User: The target is the BTB domain of human KCTD19: IKVYVGSHWYATTLQTLLKYPELLSNPQRVYWITYGQTLLIHGDGQMFRHILNFLRLGKLFLPSEFKEWPLFCQEVEEYHIPSLSEAL
The starting binder is a nanobody: EVQLLESGGGEVQPGGSLRLSCAASGFTDSFNIYSWYRQAPGKQREWVSTIDDDGSTDYAESVKGRFTISRDNAKNTLYLQMSSLRAEDTAVYYCAKLDLIPESENIGRLRLYWGQGTLVTVKP

Structure prediction before any mutation:
């Protein structure tokens, strides 16, 4: 499937997202576009790449000298994924 | 009306086998994706396995090689065959199904529906 977040798109699988199902259950941020099998997520598209890697790997791997930490933490809180919040 | 009914839980000895079943009814055919999760006492719920629309399967590393997810589309039933069971597999096991809740012609929400759970206990 395709995931569209803040003018960024990603390719992933529903199997990956179901490992941490709280993302799909978020009624405030997440919509499904039936035409084109696309998941529309309201959020910061740049920060989402780190979140998607967490969903794939089960761990956060942030770049060295990650300078956008406060913005990233704010985005993480809005997704309401307990395992992700604990990994901060 | 949407329902998921788990069965097949119980007590087994280490190294034993058990087959869990999950009967599904009332869902649309938009997705045919099922998952098993489990929750041990005092721990967070953990993903166990998923079977996708095309029959592709995936497993958590802790159960890979020991558990097999399958489904019978004619009966709308999901299975988890568990073998080589260990004490660490003791948990309440939940089946879950992904479904689409339409809100308009081309837009909807995905919702994960959960069963009530079935207890699996591995004891010597």
């Amino acid at each position: 499937i395709k995931v569209y977040v803040g003018s960024h798109w990603y390719a992933t699988t529903l199997q990956t997202l179901l490992k941490y199902p709280e993302l799909l259950s978020n009624p405030q941020r997440v919509y499904w576009i039936t035409y084109g099998q696309t998941l529309l997520i309201h959020g910061d598209g740049q920060m989402f790449r780190h979140i998607l890697n967490f969903l794939r790997l089960g761990k956060l791997f942030l770049p060295s000298e990650f300078k956008e930490w406060p913005l990233f933490c704010q985005e993480v809180e809005e997704y309401h994924i307990p395992s992700l919040s604990e990994a901060l | 009306e949407v329902q998921l009914l788990e069965s097949g839980g119980g007590e087994v000895q280490p190294g034993g086998s058990l087959r869990l079943s999950c009967a599904a009814s009332g869902f649309t055919d938009s997705f045919n994706i099922y998952s098993w999760y489990r929750q041990a006492p005092g721990k967070q719920r953990e993903w166990v396995s998923t079977i996708d629309d095309d029959g592709s399967t995936d497993y958590a590393e802790s159960v890979k090689g020991r558990f097999t997810i399958s489904r019978d589309n004619a009966k709308n039933t999901l299975y988890l065959q568990m073998s080589s069971l260990r004490a660490e597999d003791t948990a309440v096991y939940y089946c879950a199904k992904l479904d689409l809740i339409p809100e308009s012609e081309n837009i909807g929400r995905l919702r994960l529906y959960w069963g009530q759970g079935t207890l699996v206990t591995v004891k010597p």
Where do they meet?

Reply: The binder covers a helical patch containing target L14, Q15, L18, K19 and P21, while its CDR3 loop forms backbone hydrogen bonds with target W32, on a strand, and nearby T34. Numbering is sequential along each chain, not an antibody scheme. All structures here are modeled, so every binding effect is a prediction, not a measurement.

User: Call the best design so far the parent sequence. In the first trial, which way does the binder change T50->L push binding?

Reply: Nowhere; predicted binding stays put. In CDR2, T50 rests against target Q15. Leucine keeps that contact and also reaches target L18, but the added nonpolar contact brings no clear benefit, so threonine stays.

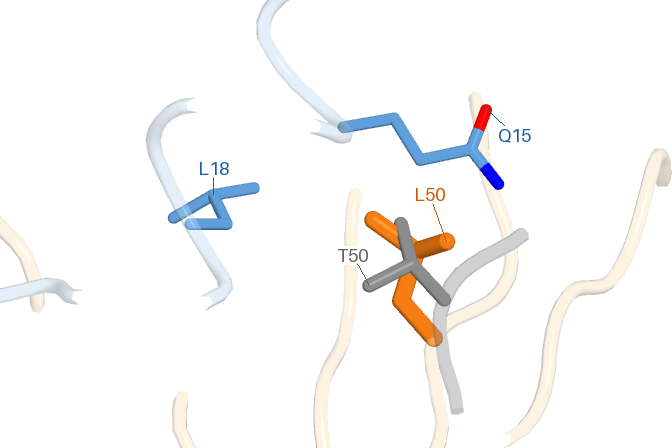
T50->L beside target Q15 and L18, with the old side chain gray, the new one orange and target residues blue. In every panel, a dashed line is a polar contact in that particular model; a bond that most other predictions lack is treated as absent in the text.

User: What happens to binding when the binder carries L98->V?

Reply: It probably stays level. L98, in CDR3, touches target L14, whereas the shorter valine touches target L18. Trading one leucine neighbor for another appears to be an even exchange.

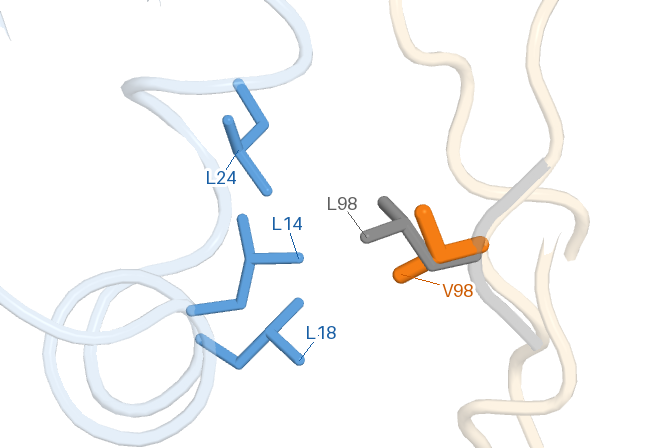
L98->V with target L14, L18 and L24.

User: Does the L98->M variant outperform the parent sequence?

Reply: No, predicted performance is on par. Flexible methionine also swaps target L14 for L18. The position seems to accept nonpolar side chains of different shapes, and L98 is retained.

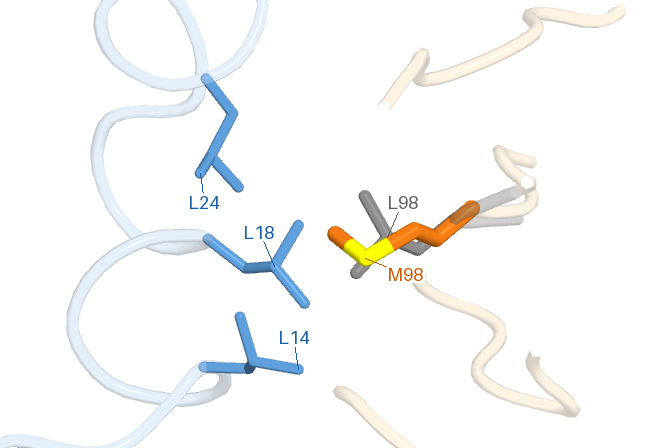
L98->M with target L14, L18 and L24.

User: Does R109->L improve affinity?

Reply: No, computed affinity is steady. R109, in CDR3, lies against target P27 and Y31, hydrogen bonding to Y31 and to the backbone of P27. Leucine keeps only the packing against Y31, which suggests that those hydrogen bonds are dispensable here.

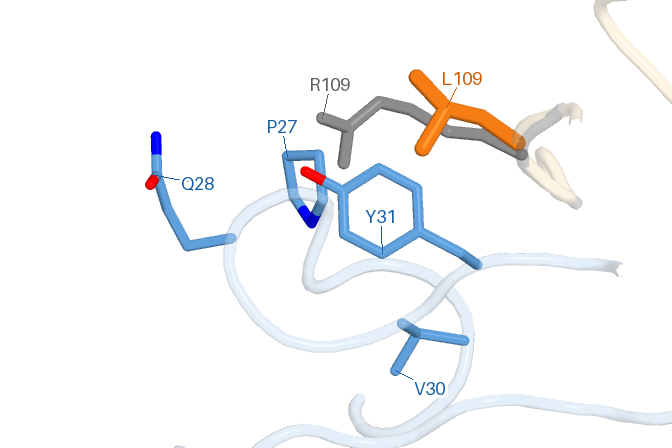
R109->L with target P27, Q28, V30 and Y31.

User: In which direction does T50->Y push binding?

Reply: Upward, by prediction, and Y50 enters the parent sequence. Where threonine meets only target Q15, tyrosine spans L14, Q15 and L18. Since leucine at this position makes no difference, the broad ring plausibly covers this helical patch better than a smaller nonpolar group can.

Other contacts shift too. Binder W47 gains target Q15 and L18, and binder L98 gains target L24, while binder F31, R109 and L112 lose their packing against target L14, P27 and L18, respectively.

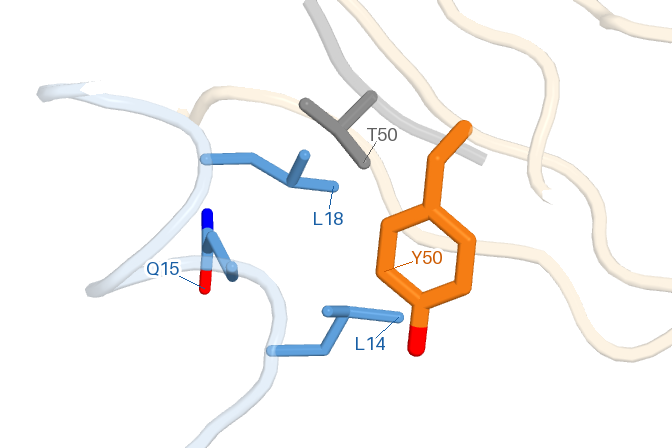
T50->Y with target L14, Q15 and L18.

User: What happens to binding with R109->Y?

Reply: It probably stays level. Tyrosine gives up arginine's hydrogen bonds and its contact with target Y31, leaning on target P27 instead. Binder L112 also gains a backbone hydrogen bond to target S25. These shifts may offset each other, and R109 stays.

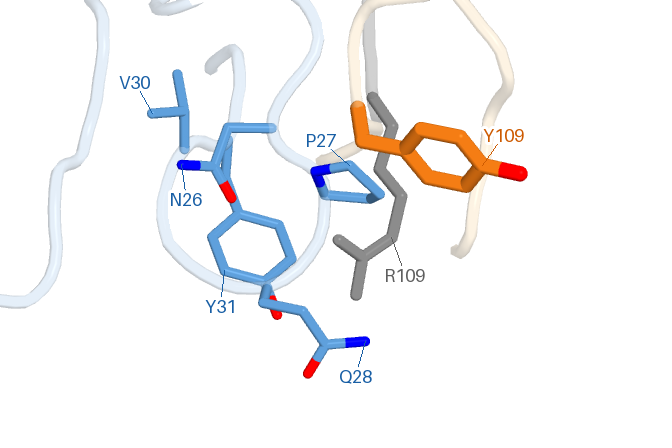
R109->Y with target N26, P27, Q28, V30 and Y31.

User: Is it fair to say that N106->Q beats the parent sequence?

Reply: No, the two are predicted to be on par. Binder N106, in CDR3, pairs with target T34 through a hydrogen bond between their backbones. Glutamine preserves it, as expected for a bond that does not use the side chain. Binder I107 loses a contact with target I33 at no evident cost.

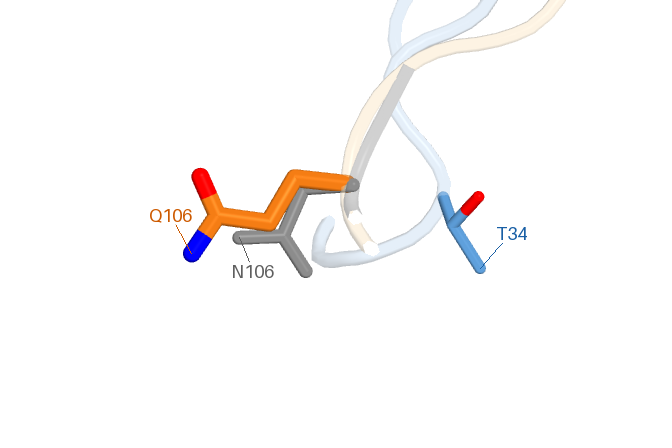
N106->Q with target T34.

User: Can you tell me whether Y59->F improves affinity?

Reply: Modeled affinity is steady. Y59, in CDR2, only grazes target Q15, and so does phenylalanine, so the hydroxyl seems to add little. Binder W47 loses its contact with target L18 without altering the outcome.

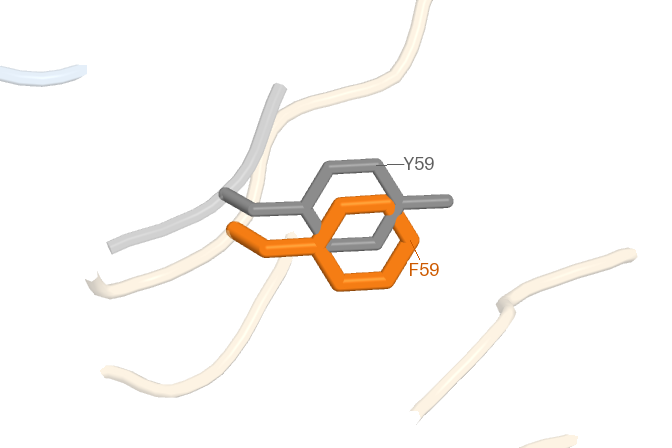
The binder change Y59->F, with no target residue close enough to be drawn.

User: Which way does Y59->G move binding?

Reply: Nowhere, according to the prediction. Glycine removes the whole side chain and remains at the fringe of target Q15, suggesting that the ring is not supporting the interface either. A salt bridge between binder R45 and target E22 also disappears, with no clear penalty.

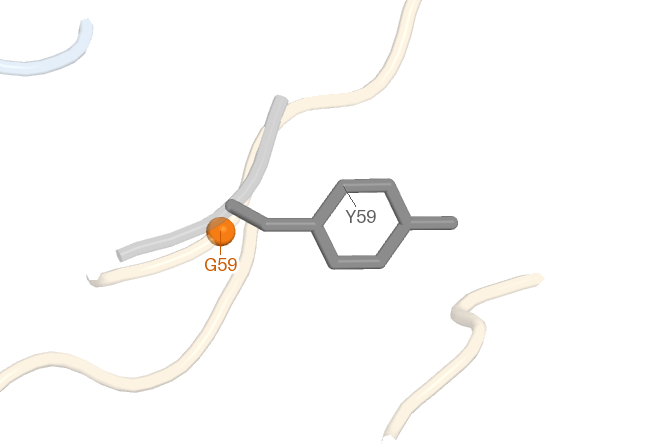
The binder change Y59->G, with no target residue near enough to appear.

User: What happens when the binder carries L112->W?

Reply: Binding probably improves, and W112 joins Y50 in the parent sequence. Before the change, this CDR3 leucine contacts only target P21. Tryptophan keeps P21, extends to target L18 and hydrogen bonds to the P21 backbone. Its indole offers both a wide nonpolar face and an NH donor, which likely suits a hydrophobic surface with an available backbone carbonyl.

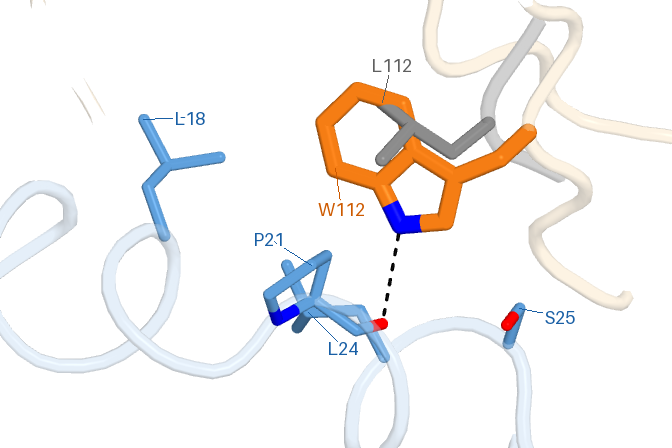
L112->W with target L18, P21, L24 and S25.

User: Does the L110->F variant outperform that parent sequence?

Reply: Yes, it is predicted to bind better, and F110 is carried forward. In the parent sequence, L110 of CDR3 sits against target L24 and W32. Phenylalanine holds both and reaches target L39, so the larger ring may fill this hydrophobic cluster more completely.

Elsewhere, binder E105 gains packing against target Y35, and binder N106 gains a hydrogen bond to that residue's backbone, while binder F31 loses target W32. These adjustments may also contribute.

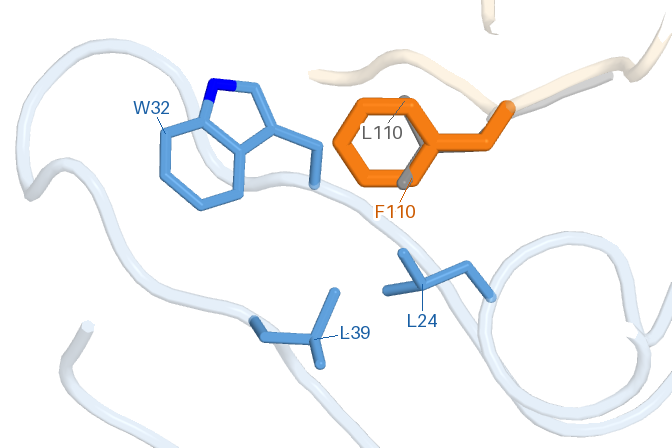
L110->F with target L24, W32 and L39.

User: Does E105->P improve affinity?

Reply: No, predicted affinity holds steady. E105, in CDR3, lies against target Y35 and hydrogen bonds to it. Proline merely brushes target T34 and Y35, so the glutamate's contacts appear to be worth little overall.

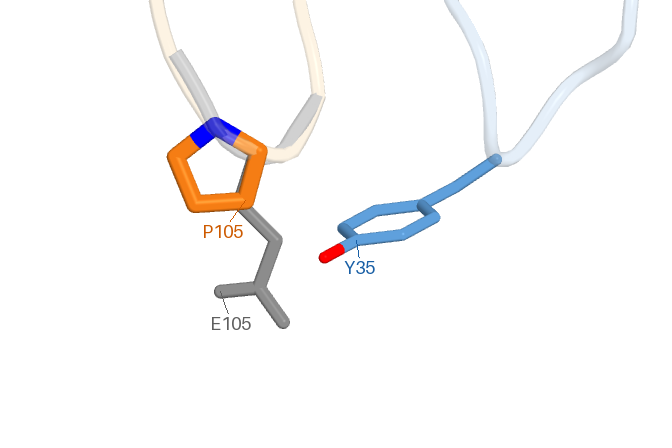
E105->P with target Y35.

User: In which direction does E105->M push binding?

Reply: Neither way; computed binding stays put. Methionine is long and nonpolar, yet it does not take over glutamate's contacts with target Y35, and only skims that residue and T34. As with proline, losing the charge and hydrogen bond seems harmless. E105 stays.

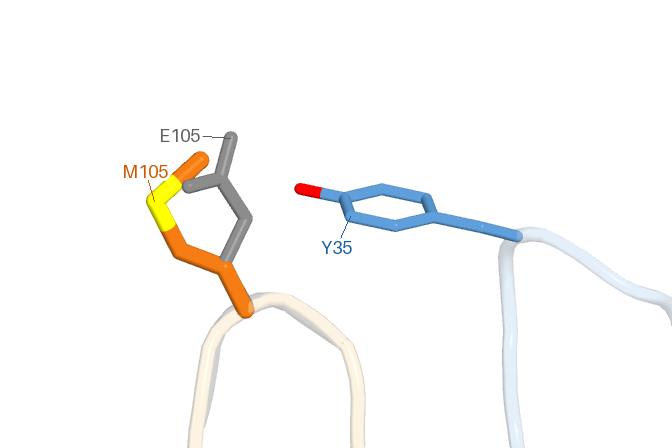
E105->M with target Y35.

User: What happens to binding with R109->E?

Reply: It probably deteriorates, and by a large margin, so the parent sequence keeps R109. Glutamate still touches target Y31 but loses the hydrogen bond to the target P27 backbone, and binder E105 no longer rests against target Y35.

The missing bond is unlikely to explain the drop, because leucine and tyrosine lose it without penalty in earlier parent sequences. Negative charge is the likelier cause: a carboxylate may be poorly accommodated near the backbone carbonyl of P27.

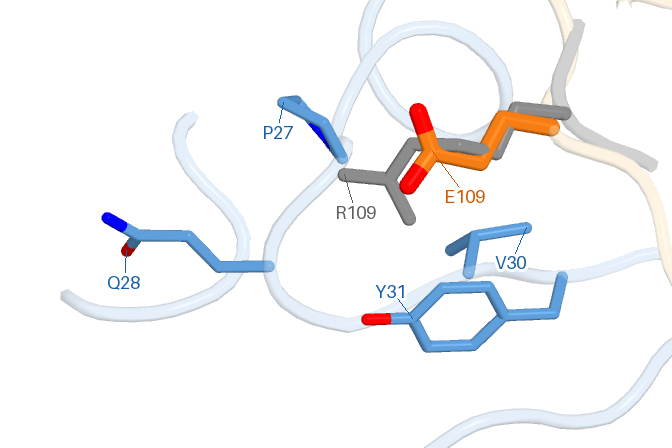
R109->E with target P27, Q28, V30 and Y31.

User: Does Y59->D outperform the parent sequence?

Reply: No, expected performance is on par. In this parent sequence, the backbone of Y59 hydrogen bonds to target Q15. Aspartate leaves only a marginal contact there, while binder L98 gains target L24. Position 59 thus appears to tolerate even an acidic side chain.

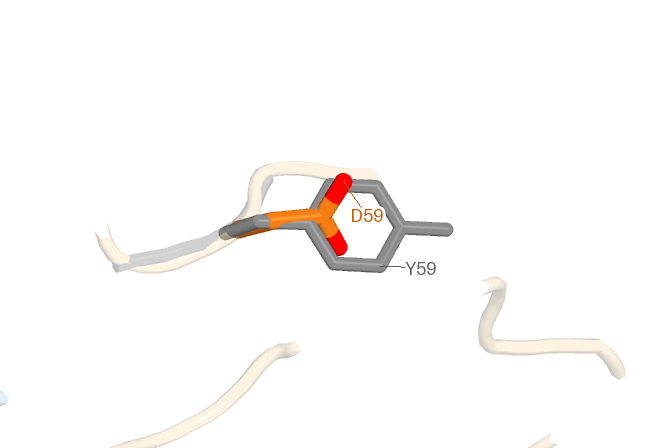
The binder change Y59->D, with no target residue within drawing range.

User: Does I101->V raise affinity for the target?

Reply: No, modeled affinity is steady. Neither isoleucine nor valine makes a lasting target contact from this CDR3 position, which probably explains why trimming it matters so little. Binder L98 again picks up target L24 without a clear benefit.

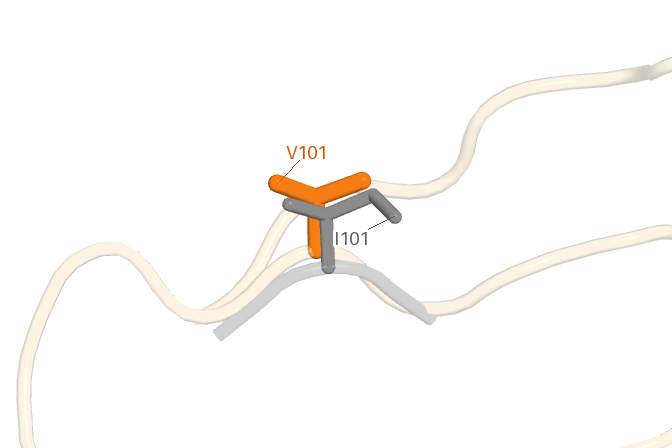
The binder change I101->V, with no target residue close enough to show.

User: Which design is best overall?

Reply: The one combining T50->Y, L112->W and L110->F. It is predicted to bind far better than the start, and its interface is modeled with confidence.

Its sequence is: EVQLLESGGGEVQPGGSLRLSCAASGFTDSFNIYSWYRQAPGKQREWVSYIDDDGSTDYAESVKGRFTISRDNAKNTLYLQMSSLRAEDTAVYYCAKLDLIPESENIGRFRWYWGQGTLVTVKP

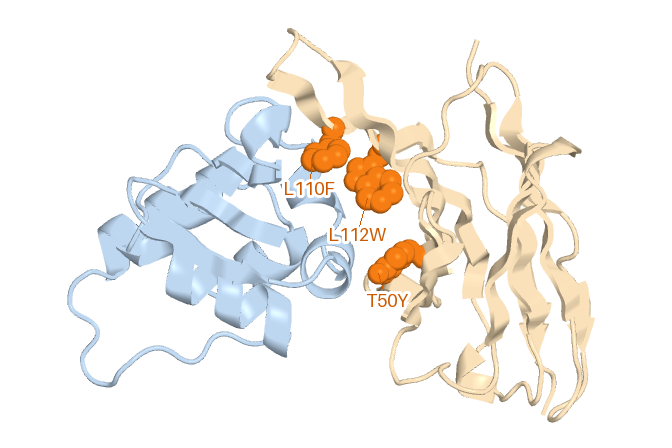
The whole final complex, with the target pale blue, the binder pale orange and the changed side chains Y50, F110 and W112 as orange spheres.

User: What does this target want from a binder?

Reply: The predictions favor large aromatic side chains over its hydrophobic surface: binder Y50 on target L14 and L18, binder W112 on target L18 and P21 with a hydrogen bond to the P21 backbone, and binder F110 among target L24, W32 and L39. Leucine does less well at each of these positions.

Around them, binder N106 and G108 pair with the backbone of target T34 and W32. Framework residues Y37, W47 and W114 cover the helical patch, while binder Q44 and R45 make polar contacts with target S83, E86 and E22. Of these supporting positions, only 106 is varied, so the needs of the others are untested.

Binder positions 59, 98, 101, 105 and 106 accept the changes tried without a predicted gain. Position 109 accepts arginine, leucine or tyrosine, but the predictions strongly disfavor glutamate, so negative charge beside target P27 and Y31 is probably best avoided.